A helical minibinder against an SseB domain protein from Faecalibaculum

A surface built of strands and loops poses a mixed chemical problem: nonpolar side chains lie beside acidic ones and exposed backbone, and a partner must cover the first without stranding the polar groups away from water. Such is the site on this target, the SseB protein N-terminal domain-containing protein of Faecalibaculum. All structures and binding effects described here are computed, not measured.

Target sequence: MNQISEMMKDFLKEEELEVFSPLMPAFTSLHQDEEILAVINPVGLENLYLQTCSSGAILSFGNWTQEYGTSQEDLADLKSDVDRILNSEMYVWSVVASNKMMVGLVSHEDIRYLDKTNQMGMDFMSTPQFLESVAKEHGTQDFLFWNPEIARPESRLFLC

Starting binder, 68 residues: MFEDLDPETKREVAAILKRIVLAILAQPDENGGEASEEAERTLYELADIIGELGNYPFVEILSRILRQ

Here is the predicted structure of the unmutated complex.
């Protein structure tokens, strides 16, 4: 088990985590230091997925993904992002308009900032034209919370 | 094939299919090459469907496992 997988196993509850390694027949194409972790969601359909190796990790929740290196900062960010997703403090906002898809991991605070400034953060690559297209296309937005009973945030950005 | 589904339904179907993928990947290899080859074909088909539902990050994970 690589160091990132060991760290995450220690950070997370054992019963929530499934680990898949290249020692299993279906995973022989994985590199020997590579593993796939799945945090099983007890309250919703969408699990959290993490692909780990000795050089870093890729975190996935729904259609959002993030890469992390092995620095202390990156590993702290990985643990923080996982913790905030599992607590539904952050969630995935997916927007499809004009044959473009934008996806981001956001908090209520991020949404309030975007509402106030009529801007999305650099990671969302939004423009006024894109936001206007979302409003015109109606219903091409999706919000994915770990706990599906969480109420959607109120924002003019979500008017469809 | 899935273009008429609303985004929430697409996401929910993809989530179920990803759980099926994990169940297939977790199976012990008791029957040798034929079972492994059939399972691999099923995984490729599931990956295609998951991608059509818009869940590209999971398809990227699977592509590293299945190697093309």
């Amino acid at each position: 088990m690589n160091q990132i997988s060991e760290m995450m196993k220690d950070f997370l509850k054992e019963e929530e985590l499934e680990v898949f390694s290249p020692l299993m027949p279906a995973f022989t194409s994985l590199h020997q230091d590579e593993e796939i972790l799945a945090v099983i969601n007890p309250v919703g359909l969408e699990n959290l997925y993490l692909q780990t190796c000795s050089s870093g990790a890729i975190l996935s929740f729904g259609n959002w993904t993030q890469e992390y290196g092995t620095s202390q900062e990156d590993l702290a960010d990985l643990k923080s992002d996982v913790d905030r997703i599992l607590n539904s403090e952050m969630y995935v906002w997916s927007v499809v308009a004009s044959n473009k898809m934008m996806v981001g991991l956001v908090s209520h605070e991020d949404i309030r900032y975007l509402d106030k400034t009529n801007q999305m953060g650099m990671d969302f690559m939004s423009t006024p034209q894109f936001l206007e297209s979302v409003a015109k296309e109606h219903g091409t937005q999706d919000f994915l919370f770990w706990n599906p009973e969480i109420a959607r945030p109120e924002s003019r950005l979500f008017l469809c | 094939m899935f273009e008429d589904l609303d985004p929430e339904t697409k996401r929910e179907v993809a989530a179920i299919l990803k759980r099926i993928v994990l169940a297939i990947l977790a199976q012990p290899d008791e029957n040798g090459g034929e079972a492994s080859e059939e399972a691999e074909r099923t995984l490729y088909e599931l990956a295609d469907i998951i991608g059509e539902l818009g869940n590209y990050p999971f398809v990227e994970i699977l592509s590293r496992i299945l190697r093309q």

The binder initially engages through its first and third helices. Each variant is made from, and compared with, the best design so far, called the incumbent. Replacements always refer to the binder.

The first variant carries R11->M, and the predicted verdict is destabilizing for binding. In helix 1, R11 forms a salt bridge with target D142 and rests against target L144. Methionine keeps the nonpolar contact but cannot pair with the acid, which probably explains the decline.

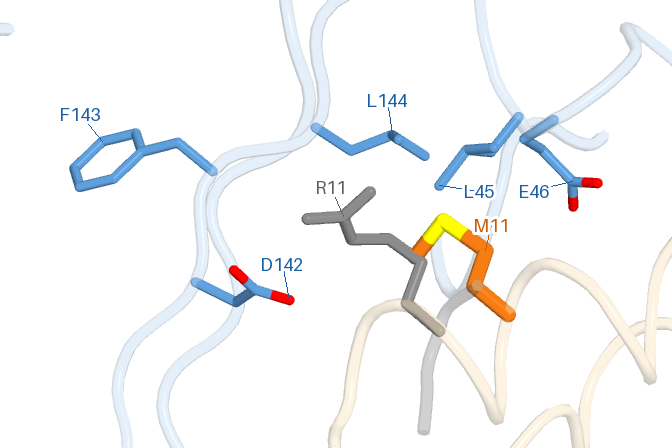
R11->M beside target D142 and L144, with the old side chain in gray, the new in orange and target residues in blue. In every panel, a dashed line is a polar contact in that particular model; the text follows the consensus of the predictions, so the two can differ.

The K18->R variant is predicted to be a far worse binder than the incumbent. K18, in helix 1, pairs with target E46 and lies against target Y49. With arginine, the complex cannot be modelled reliably. Since the charge is conserved, the broader guanidinium group may simply not fit.

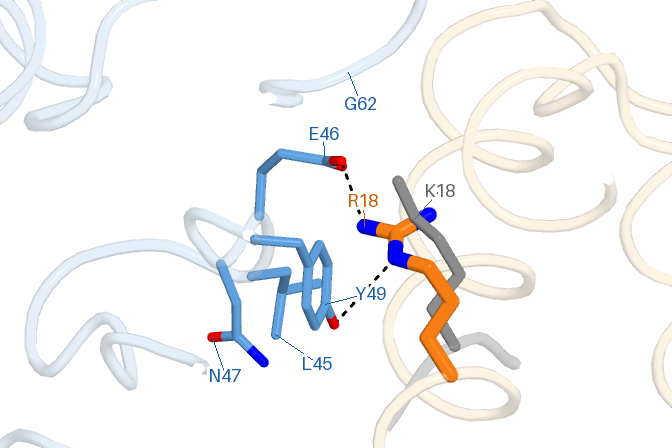
K18->R near target E46, N47 and Y49.

P7->Y amounts to a large predicted improvement. Proline, early in helix 1, only grazes target T140 and D142. Tyrosine lies across target S94, V96, M101 and D142 and hydrogen bonds to target N63 and S94. Covering this largely unused patch is the likely source of the gain. Binder N55 also acquires a hydrogen bond to target N63, and the variant becomes the incumbent.

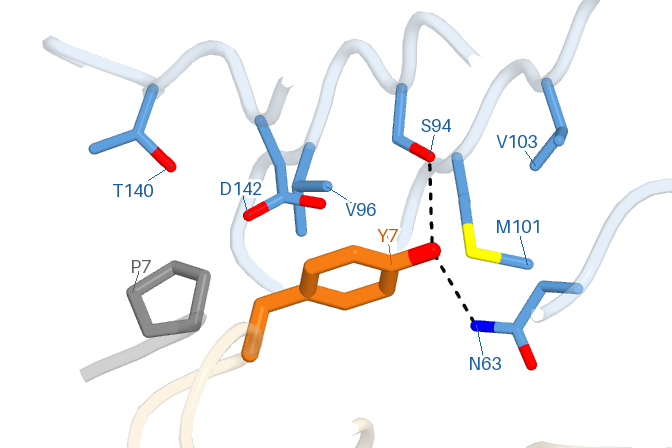
P7->Y among target N63, S94, V96, M101 and D142.

The binder next receives R11->N, A26->M and S36->F, and the computed outcome is a steep decline. Beforehand, R11 pairs with target D142, A26 in helix 1 touches target F20, and the loop residue S36 has no lasting contact. No dependable pose emerges afterward, so contacts cannot apportion the blame.

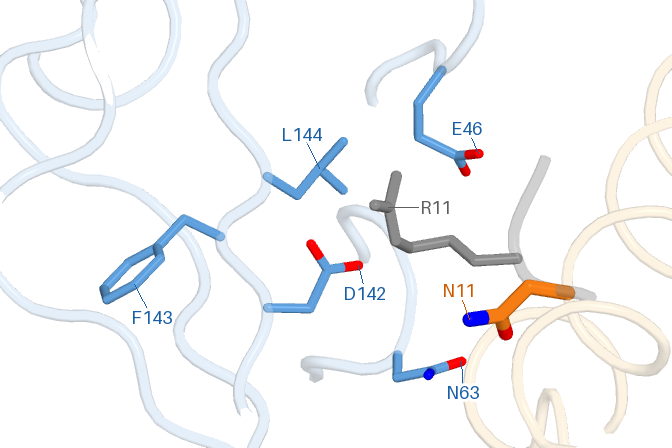
R11->N near target D142 and L144.

With Y7->P, E40->I and I61->M, predicted affinity falls below the incumbent's. Proline retreats to target T140 and D142, abandoning most of the tyrosine's patch. Isoleucine in helix 2 only brushes target F27, while methionine in helix 3 keeps target I36 and Q51 and trades I58 for Y49. Given the earlier gain at position 7, removal of the ring is the likeliest cause.

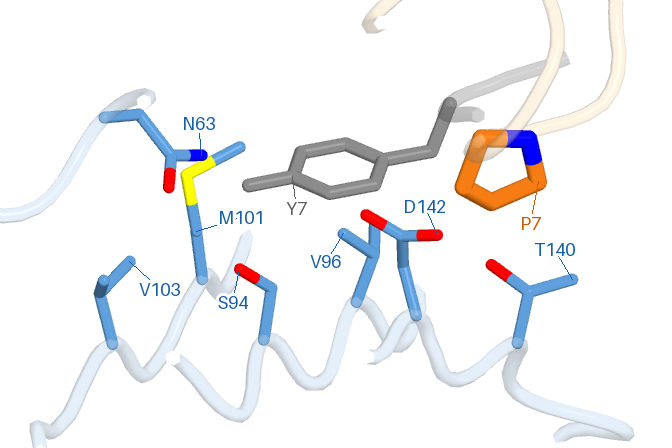
Y7->P beside target S94, V96, T140 and D142.

For L22->I, F58->L and R67->K, the computed verdict is destabilizing for binding. L22, in helix 1, fits among target F20, A38 and Y49, whereas isoleucine, branched nearer the backbone, reaches only Y49. In helix 3, leucine loses the phenylalanine's contact with that same tyrosine. Neither residue at loop position 67 engages the target steadily, so thinner packing around target Y49 is the probable cost.

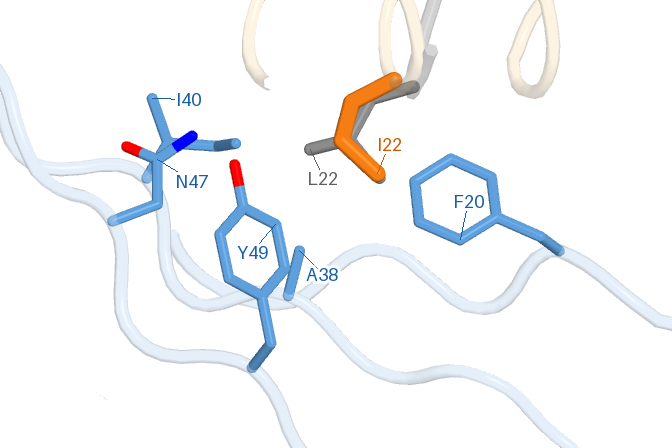
L22->I beside target F20, A38 and Y49.

The A26->K variant is predicted to bind about as well as the incumbent. Lysine keeps the alanine's contact with target F20 and adds a salt bridge to target E18, while binder L66 loses target F27. An exposed ion pair often only just repays the cost of shedding water and ordering a flexible chain, as may happen here. The incumbent stays.

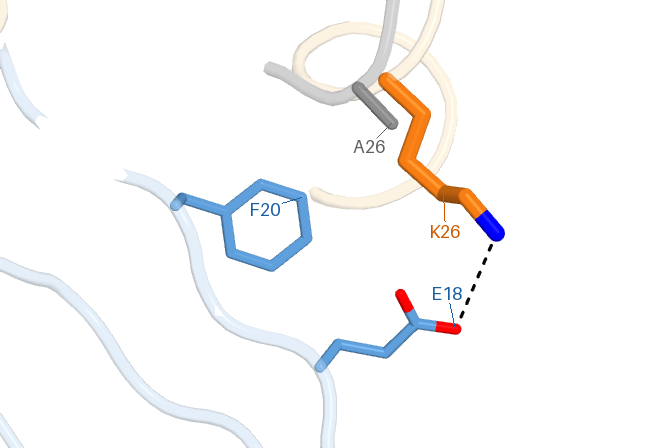
A26->K beside target E18 and F20.

Y7->F comes out as a neutral change in the prediction. Phenylalanine covers the same target residues, S94, V96, M101 and D142, without the hydrogen bonds to N63 and S94. This suggests that the ring supplies most of the benefit, and that the hydroxyl is about as well satisfied by water as by the target. Tyrosine is retained.

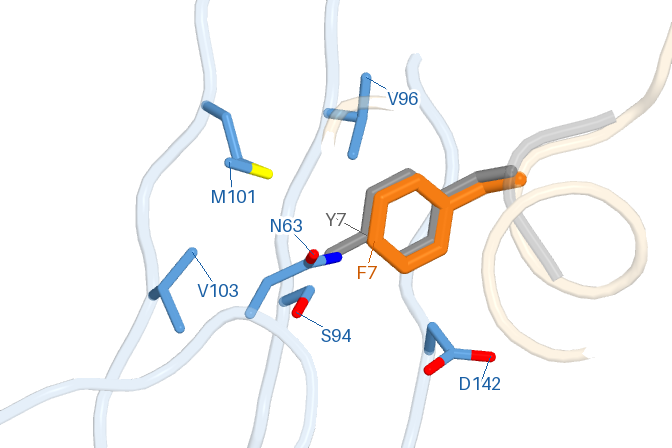
Y7->F among target N63, S94, V96, M101 and D142.

A binder loop takes the replacement N55->S, and modelled binding declines. Asparagine hydrogen bonds to both target N63 and the backbone of target G62. The shorter serine keeps only the bond to N63, so its lesser reach may account for the difference.

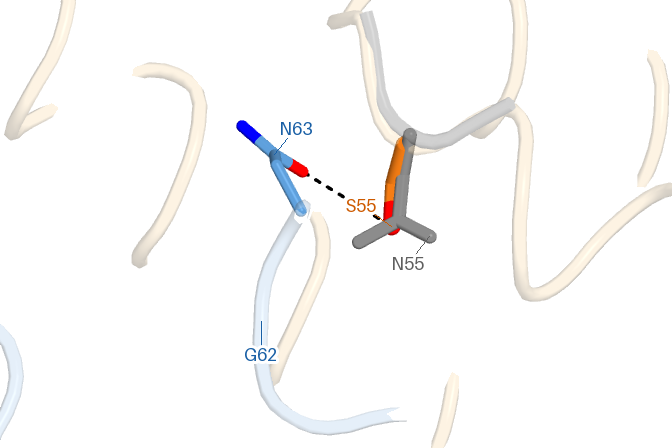
N55->S beside target G62 and N63.

With I16->E, A26->K and D29->Q, all in helix 1, predicted affinity rises above the incumbent's. Aspartate 29 hardly reaches target P25, but glutamine settles against target F20, P22 and L23 and hydrogen bonds to the backbone of S21 and L23. A neutral amide, both donor and acceptor, suits such an exposed loop. Lysine again pairs with target E18, and glutamate rests on target L45, which isoleucine only skimmed. A few contacts lapse, including the bond from binder N55 to target G62. Since A26->K alone was neutral, glutamine is a plausible contributor, though no variant isolates it. All three replacements pass into the new incumbent.

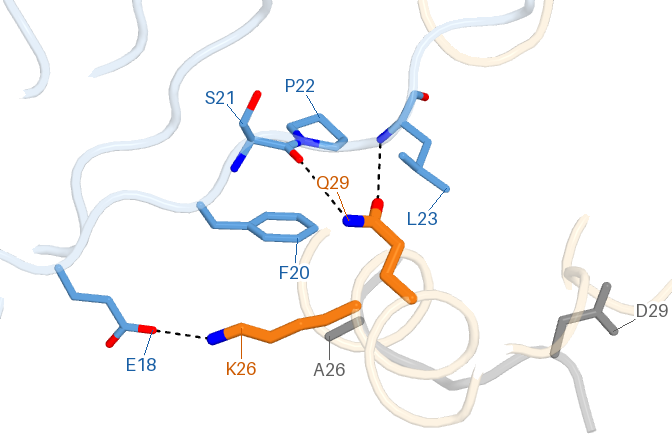
D29->Q and A26->K beside target E18 and F20 through L23, with the old binder laid onto the new pose.

For E12->Y, L25->W and I61->S, the predicted verdict is strongly destabilizing. In helix 1, tyrosine firms up a marginal contact with target L45, and tryptophan extends beyond the leucine's partner, target F20, to L23, I36 and the backbone of S21. Serine, however, gives up target I36 and Y49 for a hydrogen bond to Q51, and binder L22, K26 and Q29 each lose a contact. Crowding by the indole, loss of nonpolar cover from helix 3, or both could be responsible.

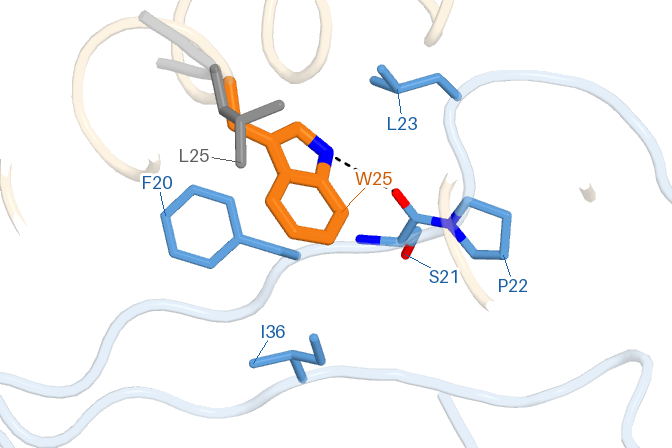
L25->W beside target F20, S21, L23 and I36.

The L22->S variant is expected to be a worse binder than the incumbent. Serine keeps target F20 but leaves A38 and Y49. The pose shifts, and binder Q29 loses its hold on target P22 and L23. The leucine therefore seems both to cover a nonpolar patch and to seat the helix for contacts farther along.

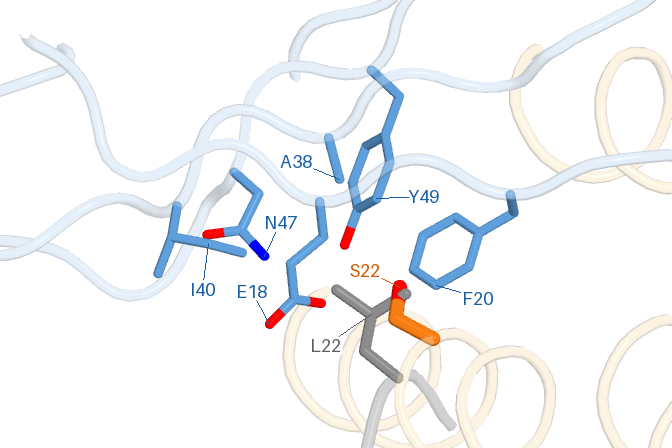
L22->S near target F20, A38 and Y49.

E8->P is, by computation, a neutral change. The glutamate sits close to the like charge of target D142. Proline, often tolerated near the start of a helix, removes that repulsion and touches target T140 and D142, while binder Y7 loses its hydrogen bond to target S94. Either the repulsion is mild or the effects cancel, and the incumbent keeps E8.

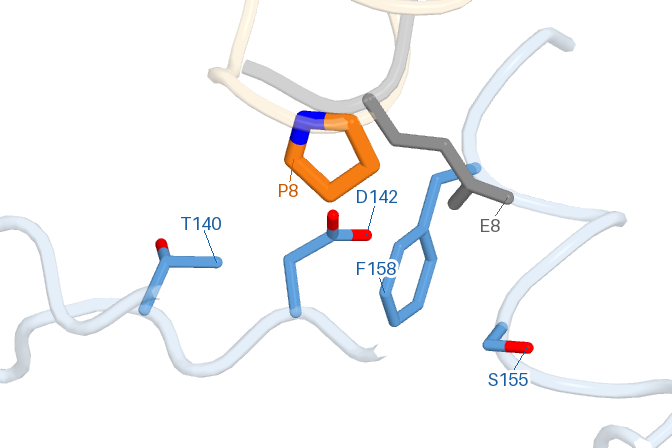
E8->P beside target T140 and D142.

The binder then receives I61->Y, I65->Y and R67->S, and the predicted outcome is a decline. In helix 3, both isoleucines lie on target I36, with I61 also meeting target Y49 and I65 target P22. The tyrosines keep I36 and add hydrogen bonds to the target backbone, at L37 and L50 from position 61 and at E35 from position 65. Serine drops a faint contact with target P25, and binder Q29 leaves target F20. The contacts do not readily explain the result; the larger rings may be costly to accommodate.

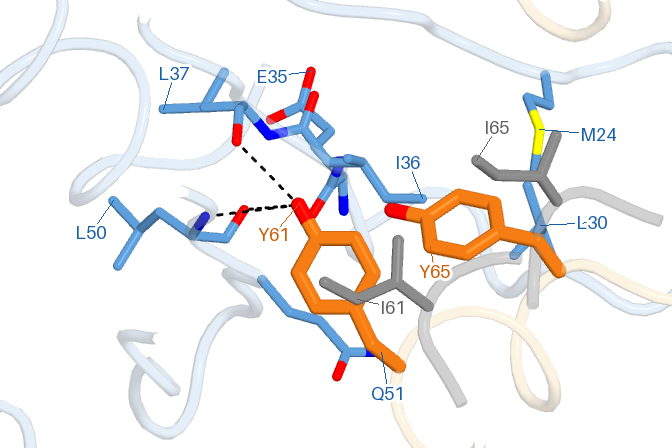
I65->Y and I61->Y near target E35, I36, L37, L50 and Q51.

With E8->H, L22->F and R64->M, computed affinity drops far below the incumbent's. Histidine replaces the repulsion at target D142 with a hydrogen bond. Phenylalanine keeps the leucine's partners and spreads onto target E18, V19 and I36, but binder E16, K26 and Q29 each lose a contact, as though the ring were wedging helix 1 away. In helix 3, methionine exchanges a salt bridge with target E34 for contact with target I58. Excess bulk and the lost ion pair are both plausible causes.

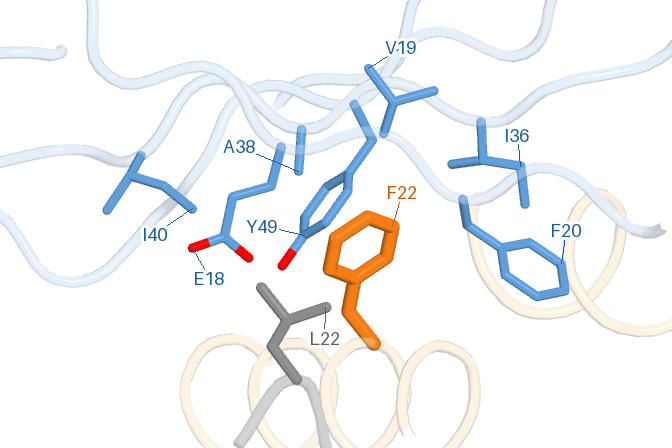
L22->F among target E18, V19, F20, I36, A38 and Y49.

For Y7->H, L22->H and Q29->Y, the modelled verdict is destabilizing for binding. Histidine 7 fails to hold the patch around target V96. Histidine 22 hydrogen bonds to target E18 and Y49 but no longer covers A38. Tyrosine 29 turns to target F27, forgoing the glutamine's backbone bonds. Any of these could contribute, and the small, polar imidazole appears a poor substitute for the ring at position 7.

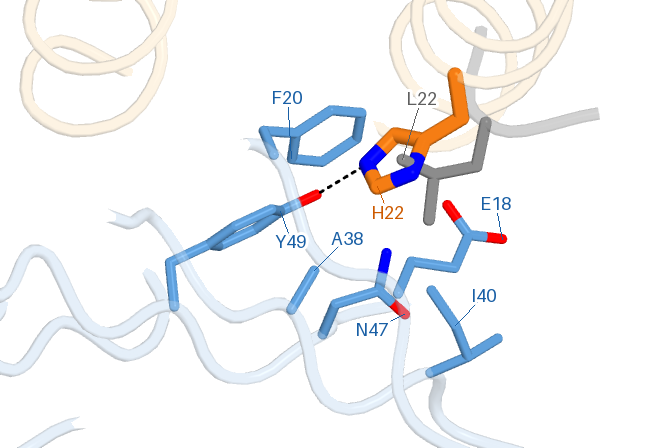
L22->H near target E18, F20, A38 and Y49.

The variant with E8->K, R11->Y and R64->N is predicted to be a much worse binder than the incumbent. Lysine ends the repulsion at target D142 without finding a steady partner. Tyrosine lies against target E46, G62 and L144, and asparagine only grazes target E34, Q51 and I58. The arginines' salt bridges to target D142 and E34 are both gone, a likely source of the decline, and binder Q29 also slips from target P22 and L23.

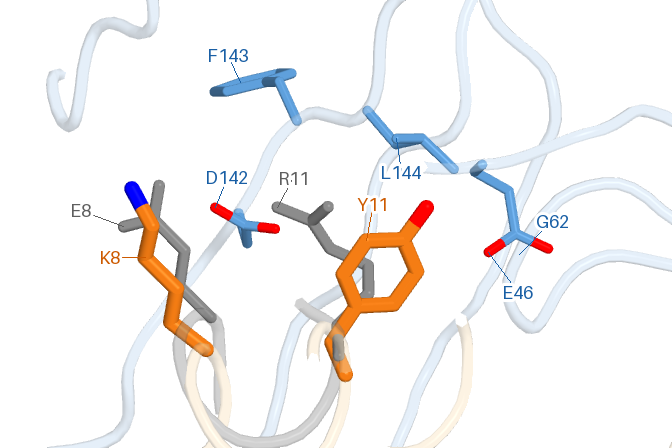
R11->Y and E8->K near target E46, G62, D142 and L144.

G54->E amounts to a large predicted setback. This loop glycine lies just within reach of target N63, and with glutamate no trustworthy complex is obtained. The position may lack room for a charged side chain, or the loop may need a backbone conformation that only glycine adopts easily.

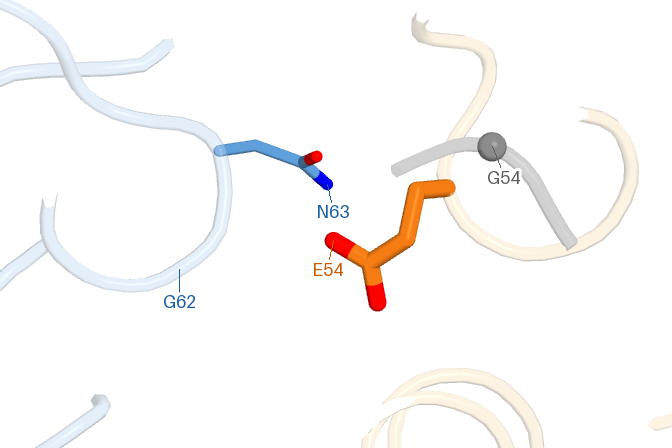
G54->E near target G62 and N63, with the variant laid onto the earlier design's pose.

The binder takes R19->Y, L22->V and R67->I, and computed binding declines. In helix 1, R19 hydrogen bonds to target N47 and the backbone of target L45, whereas tyrosine merely brushes target I40, N47 and Y49. Valine falls short of target A38, and isoleucine 67 finds no lasting partner. Binder Q29 also loses both its bonds to the target backbone. The changes at 19 and 22 probably matter most, but their shares cannot be separated.

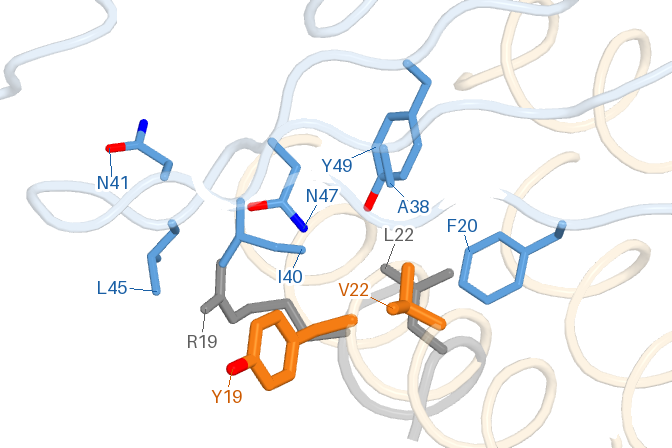
L22->V and R19->Y near target F20, A38, L45, N47 and Y49.

The best design overall thus carries P7->Y, I16->E, A26->K and D29->Q. It is predicted to bind far better than the starting binder, and its interface is modelled with confidence.

Final binder sequence: MFEDLDYETKREVAAELKRIVLAILKQPQENGGEASEEAERTLYELADIIGELGNYPFVEILSRILRQ

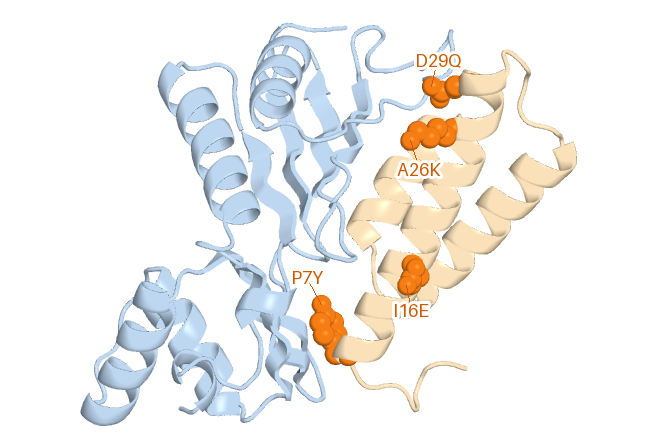
The whole final complex, with the target in pale blue, the binder in pale orange and the side chains that differ from the start as orange spheres.

The predictions favor a binder whose first helix spans the site. At position 7 they favor an aromatic ring, tyrosine or phenylalanine, over target S94, V96 and M101. At position 22 they favor leucine among target F20, A38 and Y49: every variant with another residue there fares worse, although only serine is tested alone. At the far end, glutamine 29 bonds to the backbone of target S21 and L23, in a favorable combination with binder E16 and K26.

Around these contacts, the favored design meets the target's acids with basic side chains: R11 for target D142, K18 for target E46 and R64 for target E34. Binder R19 supplies hydrogen bonds near target N47, binder F58, I61 and I65 give nonpolar cover to target Y49 and I36, and binder G54 and N55 fit beside target N63. The evidence for positions 19, 58, 61, 64 and 65 comes only from combined replacements.

The predictions disfavor removing the charge at 11, arginine at 18, glutamate at 54 and serine at 55. With less certainty, they also disfavor large rings in place of the aliphatic side chains at 22, 25, 61 and 65, where new contacts tend to come at the expense of established ones.